The binder covered a largely hydrophobic surface of an SMI1/KNR4 family protein from Capnocytophaga, made up of a helical stretch near the N-terminus and neighbouring loops and strands. The starting design, a helical minibinder of 85 residues, met this surface mainly with its first and fourth helices. All structures here were predicted, and the binding outcomes were calculated from those models rather than measured.

Target sequence: MECDTLSEFLLAMAHLQAVFALPYTYEGFKFITSEDLDAIKAHFPKKPFAIRHWLQGAEFYGGATDSIVVLDGGEQLVYASSSESSFEAMDDFLKDIGEEM

Starting binder sequence: SNYYFFKFMRKLTRKILEIAKEDPSIVGNRDKIAKIVKEEWDKLSDEELKELKKEGQDFEEILDFIVFFAKGLVFTAHIIKLLNN

Computed backbone of the complex, before any changes:
């Protein structure tokens, strides 16, 4: 089962789509380590839904305006926000995490 | 790694979302979506195609997924409106 409920599945898919569609977005893709992921987990709230198995899984982080998505089993990071100020704060933290393709 | 898949999916999602602003019927229309996927697929370089194949993705798998993914665009539009208050 990819998610525990239909609602969780719909929220996860919507956030994955949102990270591609929100107006303030990091245009690259970041490759991250487990240490980088630990830093993300320590800094940002985790959203209460995830994709378990499809494409090695996805987890979602950030506040109400944000979609920070850890993809591919914890190896890739994409992020976006509907708020310019929130995006700038996220990007100040995240821009130096990981390596860009 | 699924890097090339996600990169291509982002491009497709953005293109479908732009079209849906003026033609909302695209989100349930496999034929319209397939036309977009084919247009973008034909633009991929030999290297991009090679890497997508290494990731286990071919045209039909990408089309099946993006058709499914597009059904979520209604929820994504609602999420964007809520976030953009």
């Amino acid at each position: 089962m990819e998610c525990d409920t239909l609602s969780e599945f719909l929220l996860a898919m919507a956030h994955l789509q949102a990270v591609f569609a929100l107006p303030y977005t990091y245009e690259g893709f970041k490759f991250i380590t487990s240490e980088d992921l630990d830093a993300i987990k320590a800094h940002f709230p985790k959203k209460p839904f995830a994709i378990r198995h499809w494409l090695q899984g996805a987890e979602f982080y950030g506040g109400a305006t944000d979609s920070i998505v850890v993809l591919d089993g914890g190896e890739q990071l994409v992020y976006a926000s509907s708020s310019e100020s929130s995006f700038e704060a996220m990007d100040d933290f995240l821009k130096d995490i990981g390596e860009e393709m | 790694s699924n890097y090339y898949f996600f990169k291509f999916m982002r491009k497709l999602t953005r293109k479908i979302l732009e079209i849906a602003k003026e033609d909302p019927s695209i989100v349930g229309n496999r034929d319209k979506i397939a036309k977009i996927v084919k247009e973008e697929w034909d633009k991929l370089s030999d290297e991009e195609l090679k890497e997508l194949k290494k990731e286990g993705q071919d045209f039909e798998e990408i089309l099946d997924f993006i058709v499914f993914f597009a059904k979520g665009l209604v929820f994504t539009a609602h999420i964007i409106k809520l976030l953009n208050n």

Each candidate carried substitutions in the parent sequence, meaning the best binder found up to that point.

## Candidate 1

Predicted binding with G72->T + F75->N held about level. In the binder's fourth helix, G72 had only grazed target Q17, whereas threonine hydrogen-bonded to it. N75 gave up the phenylalanine's packing against target L10, and binder F69 lost target M13. The gain and losses may have cancelled, and the parent sequence stayed.

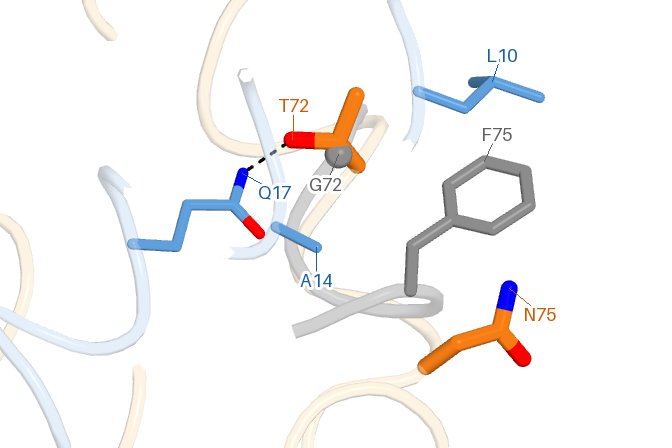
G72->T + F75->N near target L10, A14 and Q17, with old side chains in gray, new ones in orange and target residues in blue. Only one of the repeated predictions is pictured each time, with dashes for its possible hydrogen bonds; the text counts only contacts that most of the models share.

## Candidate 2

For R10->V + Q57->H, the predicted direction of binding was downward. Binder R10, in the first helix, had lain against target F20 and F29 and hydrogen-bonded to the backbone of E27, while binder loop residue Q57 had no stable contact. The candidate could not be placed reliably and was dropped. Valine's short reach was the likelier cause, though the pair did not separate the effects.

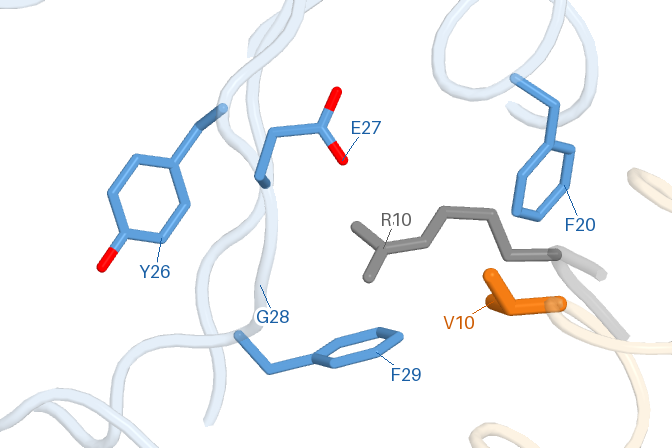
R10->V beside target F20, E27 and F29.

## Candidate 3

The F69->Y + G72->T candidate and the parent sequence were predicted to bind about equally. T72 again hydrogen-bonded to target Q17. Y69, in the fourth helix, kept the packing on target M13 and Q17 and the backbone hydrogen bond to Q17, but lost L16 and F20. Binder L17 also left target A21. Polar gain perhaps offset lost packing, and neither substitution was kept.

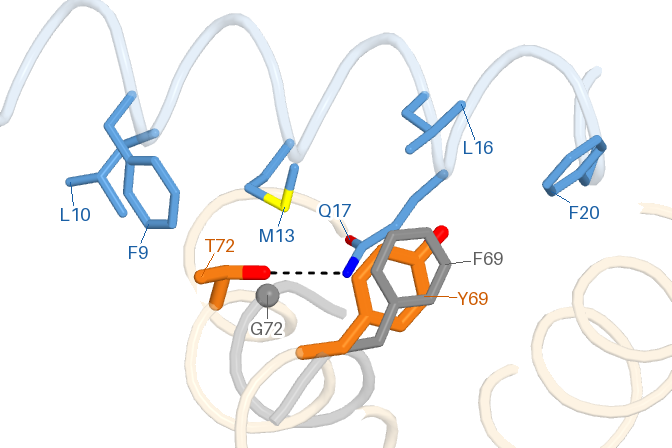
F69->Y + G72->T with target M13, L16, Q17 and F20.

## Candidate 4

F69->L + N84->L reduced predicted binding and left the binding mode uncertain. Binder F69 had spanned target M13, L16, Q17 and F20, while N84, at the end of the same helix, only brushed target S82. Leucine may have been too small to replace an aromatic ring, but N84->L could have contributed. The pair was discarded.

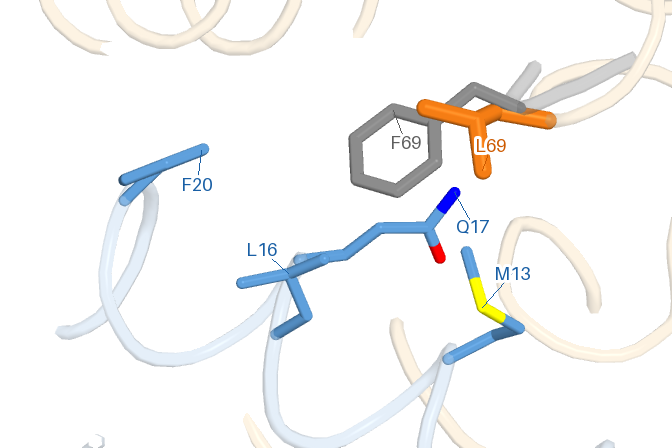
F69->L, overlaid on the earlier design's pose, with target M13, L16, Q17 and F20.

## Candidate 5

With M9->I + G72->T, the binder was predicted to be a tighter partner for the target. I9, in the first helix, touched target F20 as lightly as methionine had, and T72 hydrogen-bonded to target Q17. Binder L73 gained packing on target Q17, binder I79 gained target L11, and binder T76 shifted its packing from target Q17 to M13. Binder L17 lost target A21. The fourth helix seemed to have settled differently, though neither substitution could be credited alone. This became the parent sequence.

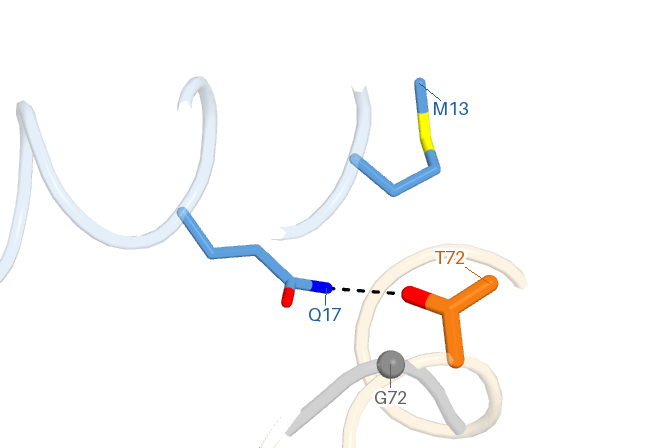
G72->T with target M13 and Q17.

## Candidate 6

Predicted binding with R10->Y + I79->Y worsened sharply, and no dependable pose emerged. Tyrosine at binder position 10 probably could not reproduce arginine's flexible reach across target F20 and F29 to the E27 backbone. Binder I79, in the fourth helix, had nestled against target L10, L11 and A14, where a large ring may not have fitted. Both substitutions were dropped.

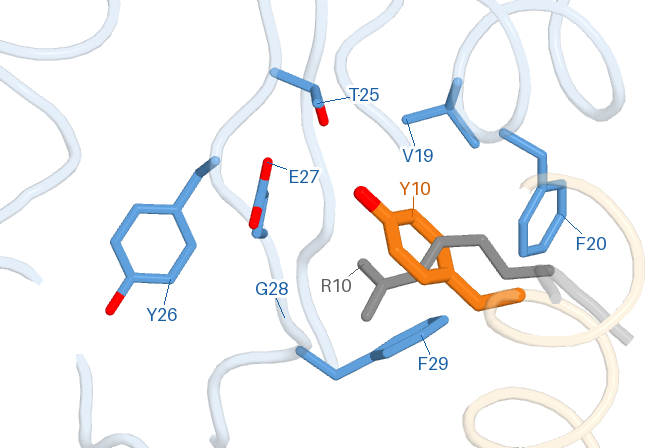
R10->Y among target F20, Y26, E27 and F29.

## Candidate 7

With S1->I + L83->G, predicted binding moved downward. The binder's N-terminal S1 had hydrogen-bonded to target Q76. Binder L83, late in the fourth helix, had packed on target H15 and made a backbone hydrogen bond to S82. Isoleucine lacks a hydroxyl, and glycine removes packing and tends to fray helices, so either could have mattered. The placement was uncertain, and the parent sequence stood.

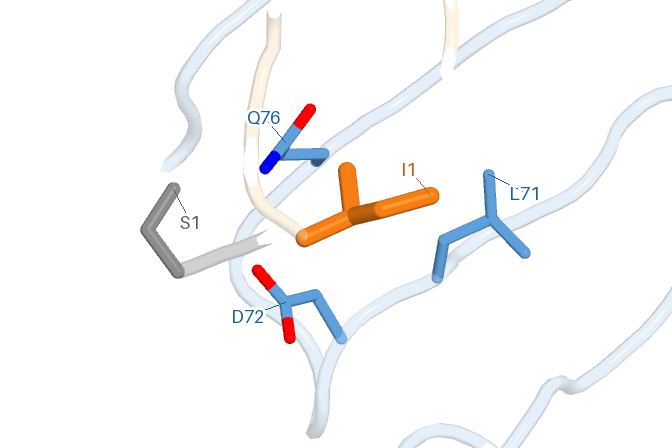
S1->I, overlaid on the earlier design's pose, near target L71, D72 and Q76.

## Candidate 8

The S1->K + T76->W candidate was predicted to bind far more weakly than the parent sequence. Binder T76 had sat against L10, M13 and A14 of the target helix and hydrogen-bonded to Q17. Tryptophan plausibly crowded this close approach of two helices, while lysine may have lost binder S1's bond to target Q76. No reliable pose was available to check either idea, and the pair was set aside.

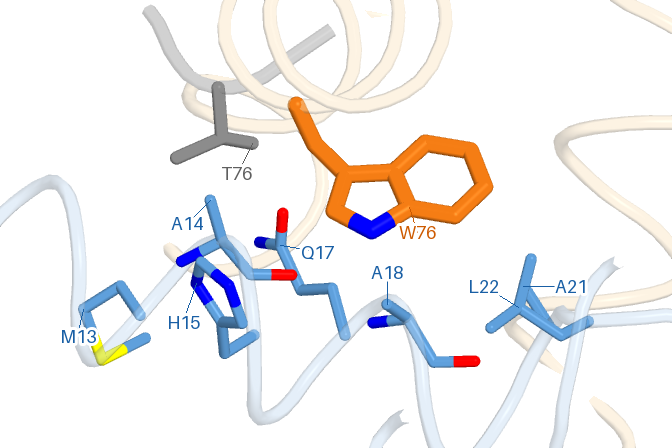
T76->W against target M13, A14, Q17 and A18.

## Candidate 9

R10->L + N85->H greatly reduced predicted binding and gave no trustworthy placement. The binder's terminal N85 had only skimmed target S82, so suspicion fell on position 10. Leucine could offer hydrophobic surface to target F20 and F29, but no side-chain hydrogen bond to the E27 backbone. Neither substitution was retained.

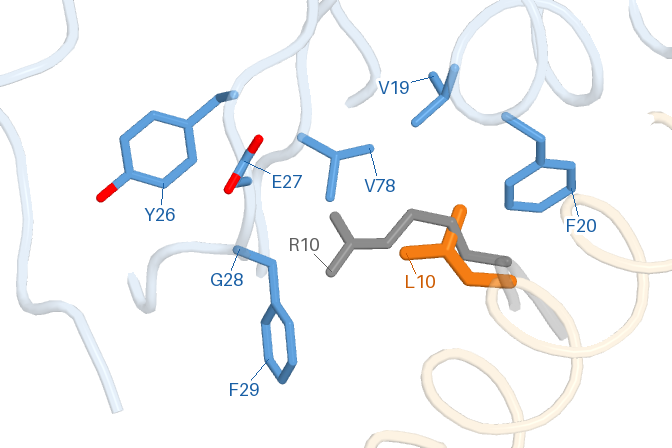
R10->L near target F20, E27 and F29.

## Candidate 10

F69->Y + F75->N made the binder a tighter predicted partner. Y69 kept its packing and backbone hydrogen bond at target Q17 but released M13, L16 and F20. N75 lost target L10 and just reached A14. Binder F5 and F6 gained packing on target W54, while binder T76, I79 and I80 lost target M13, L11 and A14, respectively.

With so much packing lost, the contacts did not readily explain the gain. Each substitution had earlier been part of a neutral pair, which suggested that context mattered. Both were carried forward.

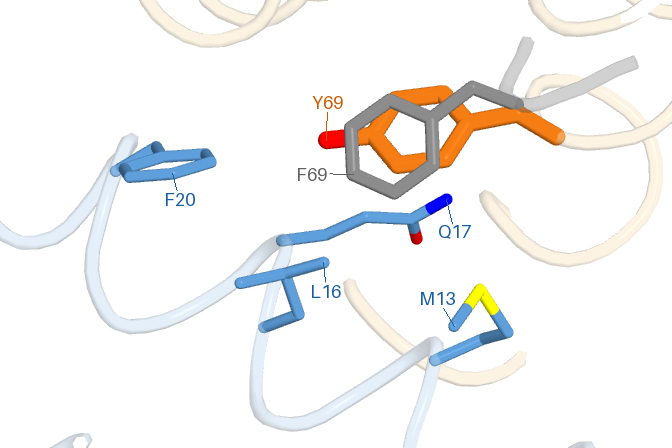
F69->Y with target M13, L16, Q17 and F20.

## Candidate 11

Predicted binding with A77->P + N84->S improved. Both positions lay in the fourth helix: 77 made no lasting target contact before or after, and 84 remained at the fringe of target S82. Binder F6 gained target D72 and binder I80 gained target A18, while binder Y3 lost its packing on target Q76. Proline can bend a helix and may have adjusted the fit, but its effect was not isolated. The pair entered the parent sequence.

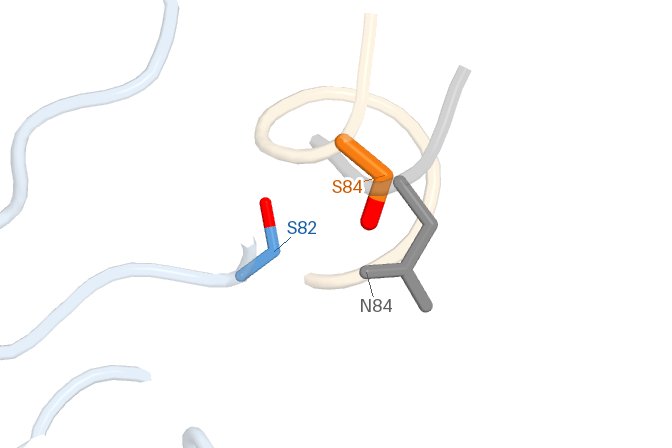
N84->S beside target S82.

## Candidate 12

For K71->P, the predicted direction was steeply downward. Neither residue at this fourth-helix position engaged the target. Yet binder F6, I9 and T76 lost packing on target D72, F20 and A18, respectively, and only binder L83 gained any, on target L22. A proline between binder Y69 and T72 probably distorted the stretch that held target Q17. It was not kept.

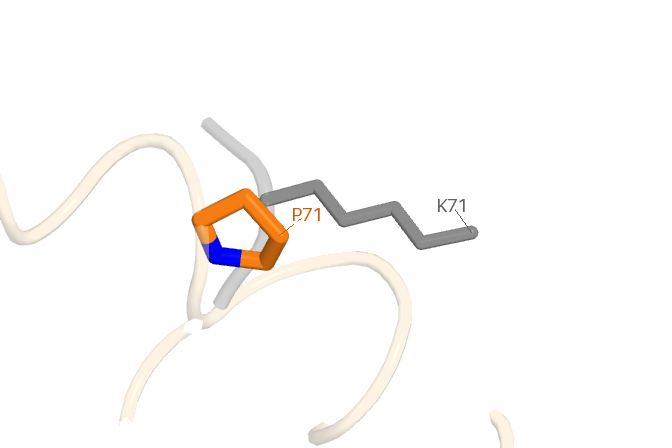
K71->P, with no target residue close enough to be drawn.

## Candidate 13

The E51->K + F65->E candidate was predicted to bind more tightly than the parent sequence. Position 51, in the third helix, stayed clear of the target. In the fourth helix, F65 had packed on target W54, and glutamate hydrogen-bonded to it instead, presumably through the indole NH. Binder Y69 gained packing on W54 and binder K7 on target F29, while binder I80 lost target L22. Target W54 thus appeared to gain a polar partner while keeping aromatic neighbours, although E51->K may also have helped. Both were adopted.

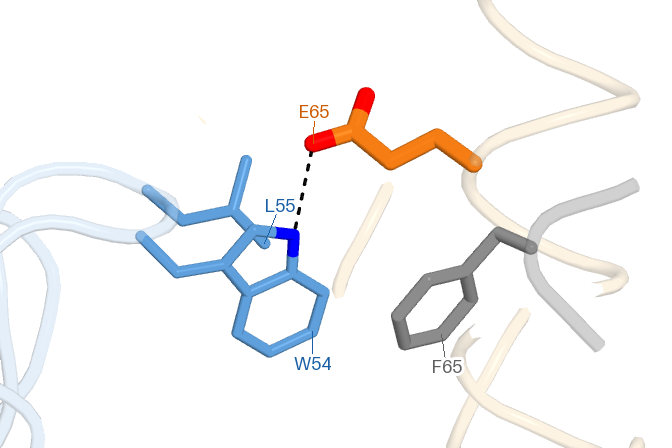
F65->E with target W54 and L55.

## Candidate 14

Y3->F + T72->I cut predicted binding severely, leaving no credible pose. Binder Y3, in the first helix, had packed on target F29, F31 and M101. Binder T72 had packed on target L10 and M13 and hydrogen-bonded to Q17. Each substitution removed a hydroxyl, but only the threonine had been hydrogen-bonding to the target, making it the likelier loss. The parent sequence was unchanged.

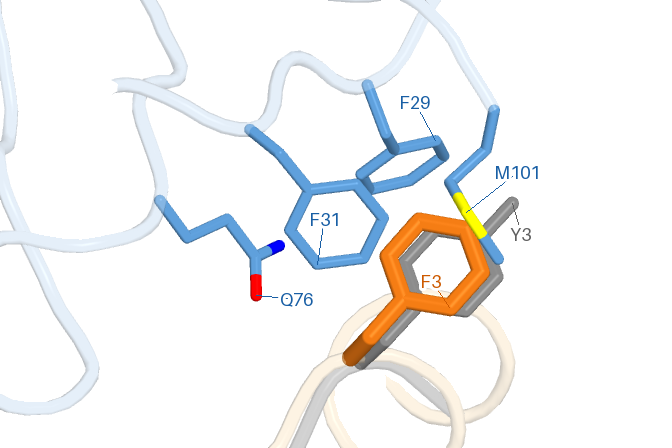
Y3->F near target F29, F31, Q76 and M101.

## Candidate 15

With R10->V alone, the binder was predicted to be a much looser partner and could not be positioned with confidence. This tied a loss directly to binder position 10. Valine was probably too short to cover target F20 and F29, and its side chain could not bond to the E27 backbone. Together with the tyrosine and leucine candidates, this suggested a need for both length and a polar tip. Arginine stayed.

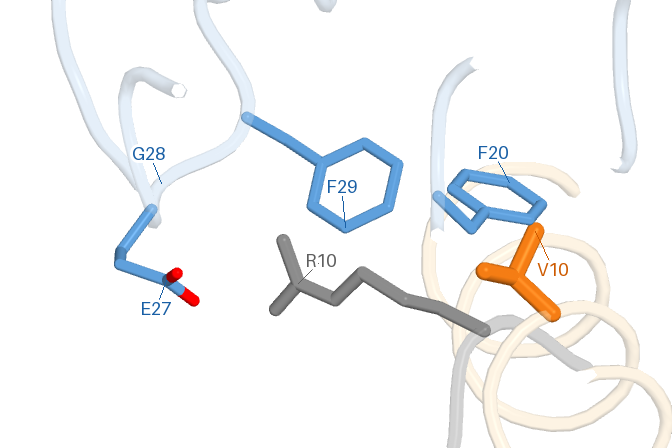
R10->V, overlaid on the earlier design's pose, with target F20, E27, G28 and F29.

## Candidate 16

Predicted binding with L83->V + S84->E worsened greatly. Binder L83 had made a backbone hydrogen bond to target S82, which binder S84 touched only lightly. Valine suits helices less well than leucine and might have disturbed that backbone, while glutamate added bulk and charge. With the pose uncertain, the cause remained open, and the pair was dropped.

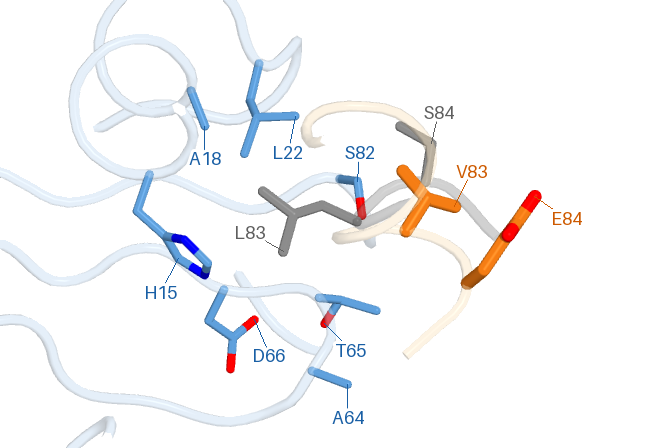
L83->V + S84->E near target H15, L22, D66 and S82.

## Candidate 17

With R14->Q + L73->H, predicted binding went far downward, and the model found no convincing placement. Binder R14, in the first helix, had hydrogen-bonded to the backbone of target F20, and binder L73, in the fourth, had packed on target Q17. Glutamine may have fallen short of that backbone, and a polar histidine ring may have fitted poorly in leucine's place. Neither was carried forward.

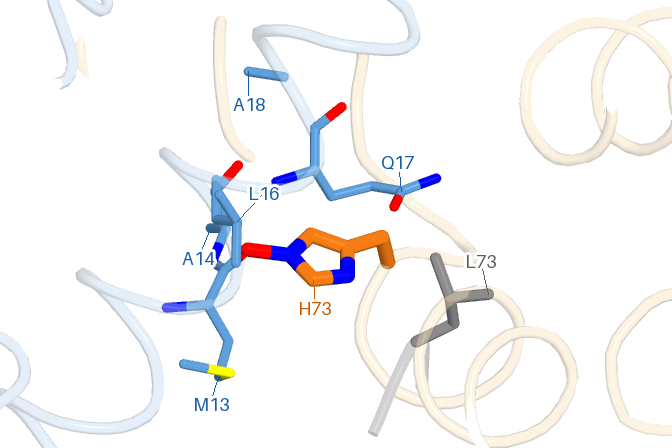
L73->H with target M13, A14, Q17 and A18.

## Candidate 18

The V37->T candidate was predicted to bind more tightly than the parent sequence. The substitution swapped a methyl for a hydroxyl in the second helix, and neither residue made steady contact with the target. The contacts offered no explanation, though an indirect effect through the binder's fold was possible. It was kept.

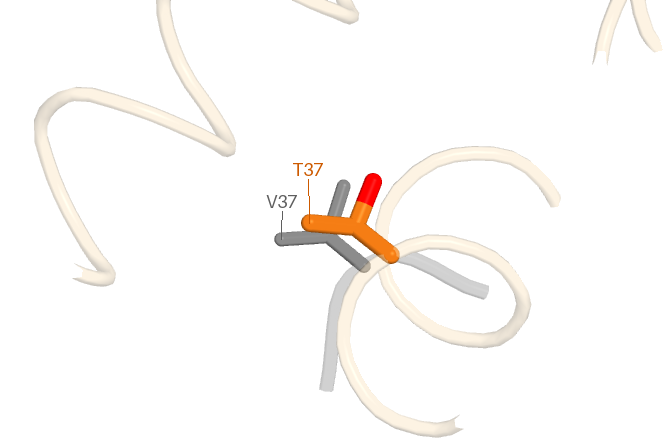
V37->T, with no target residue near enough to be shown.

## Final design and target preferences

Candidate 18 was the best design overall, with a confidently modelled interface and far better predicted binding than the start. It carried M9->I + V37->T + E51->K + F65->E + F69->Y + G72->T + F75->N + A77->P + N84->S.

Final binder sequence: SNYYFFKFIRKLTRKILEIAKEDPSIVGNRDKIAKITKEEWDKLSDEELKKLKKEGQDFEEILDEIVFYAKTLVNTPHIIKLLSN

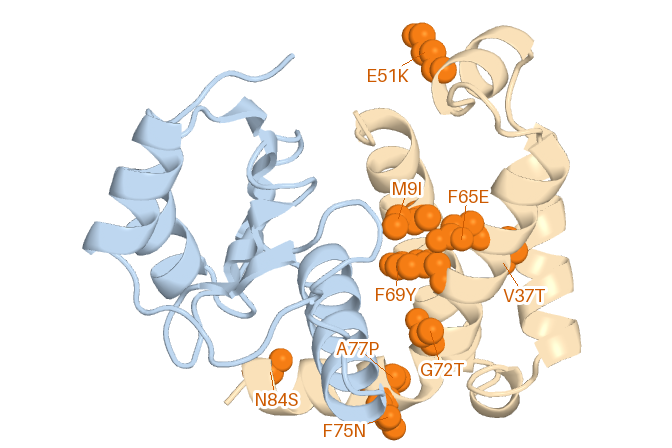
The final complex, with the target in pale blue, the binder in pale orange and side chains that differ from the start as orange spheres.

The predictions favored two contact regions. In the first, binder Y3, F5 and F6 laid aromatic rings over target F29, F31, W54, L55 and L71, and binder N2 hydrogen-bonded to target D72. Beside them, binder R10 and R14 reached the target backbone at E27 and F20. Arginine at position 10 was the best-supported preference.

In the second, the fourth helix surrounded target Q17 with an aromatic residue at 69, small hydroxyl-bearing threonines at 72 and 76, and leucine at 73. Binder I79 and I80 covered target A14, H15 and A18, and glutamate at binder position 65 suited target W54. Most of this evidence came from paired substitutions.

The predictions argued against replacing binder R10 with hydrophobic or aromatic residues and against proline at 71, although proline was accommodated at 77. More tentatively, they disfavored large rings at 76 and 79, loss of the hydroxyl at 72, shortening R14, and glycine or valine at 83.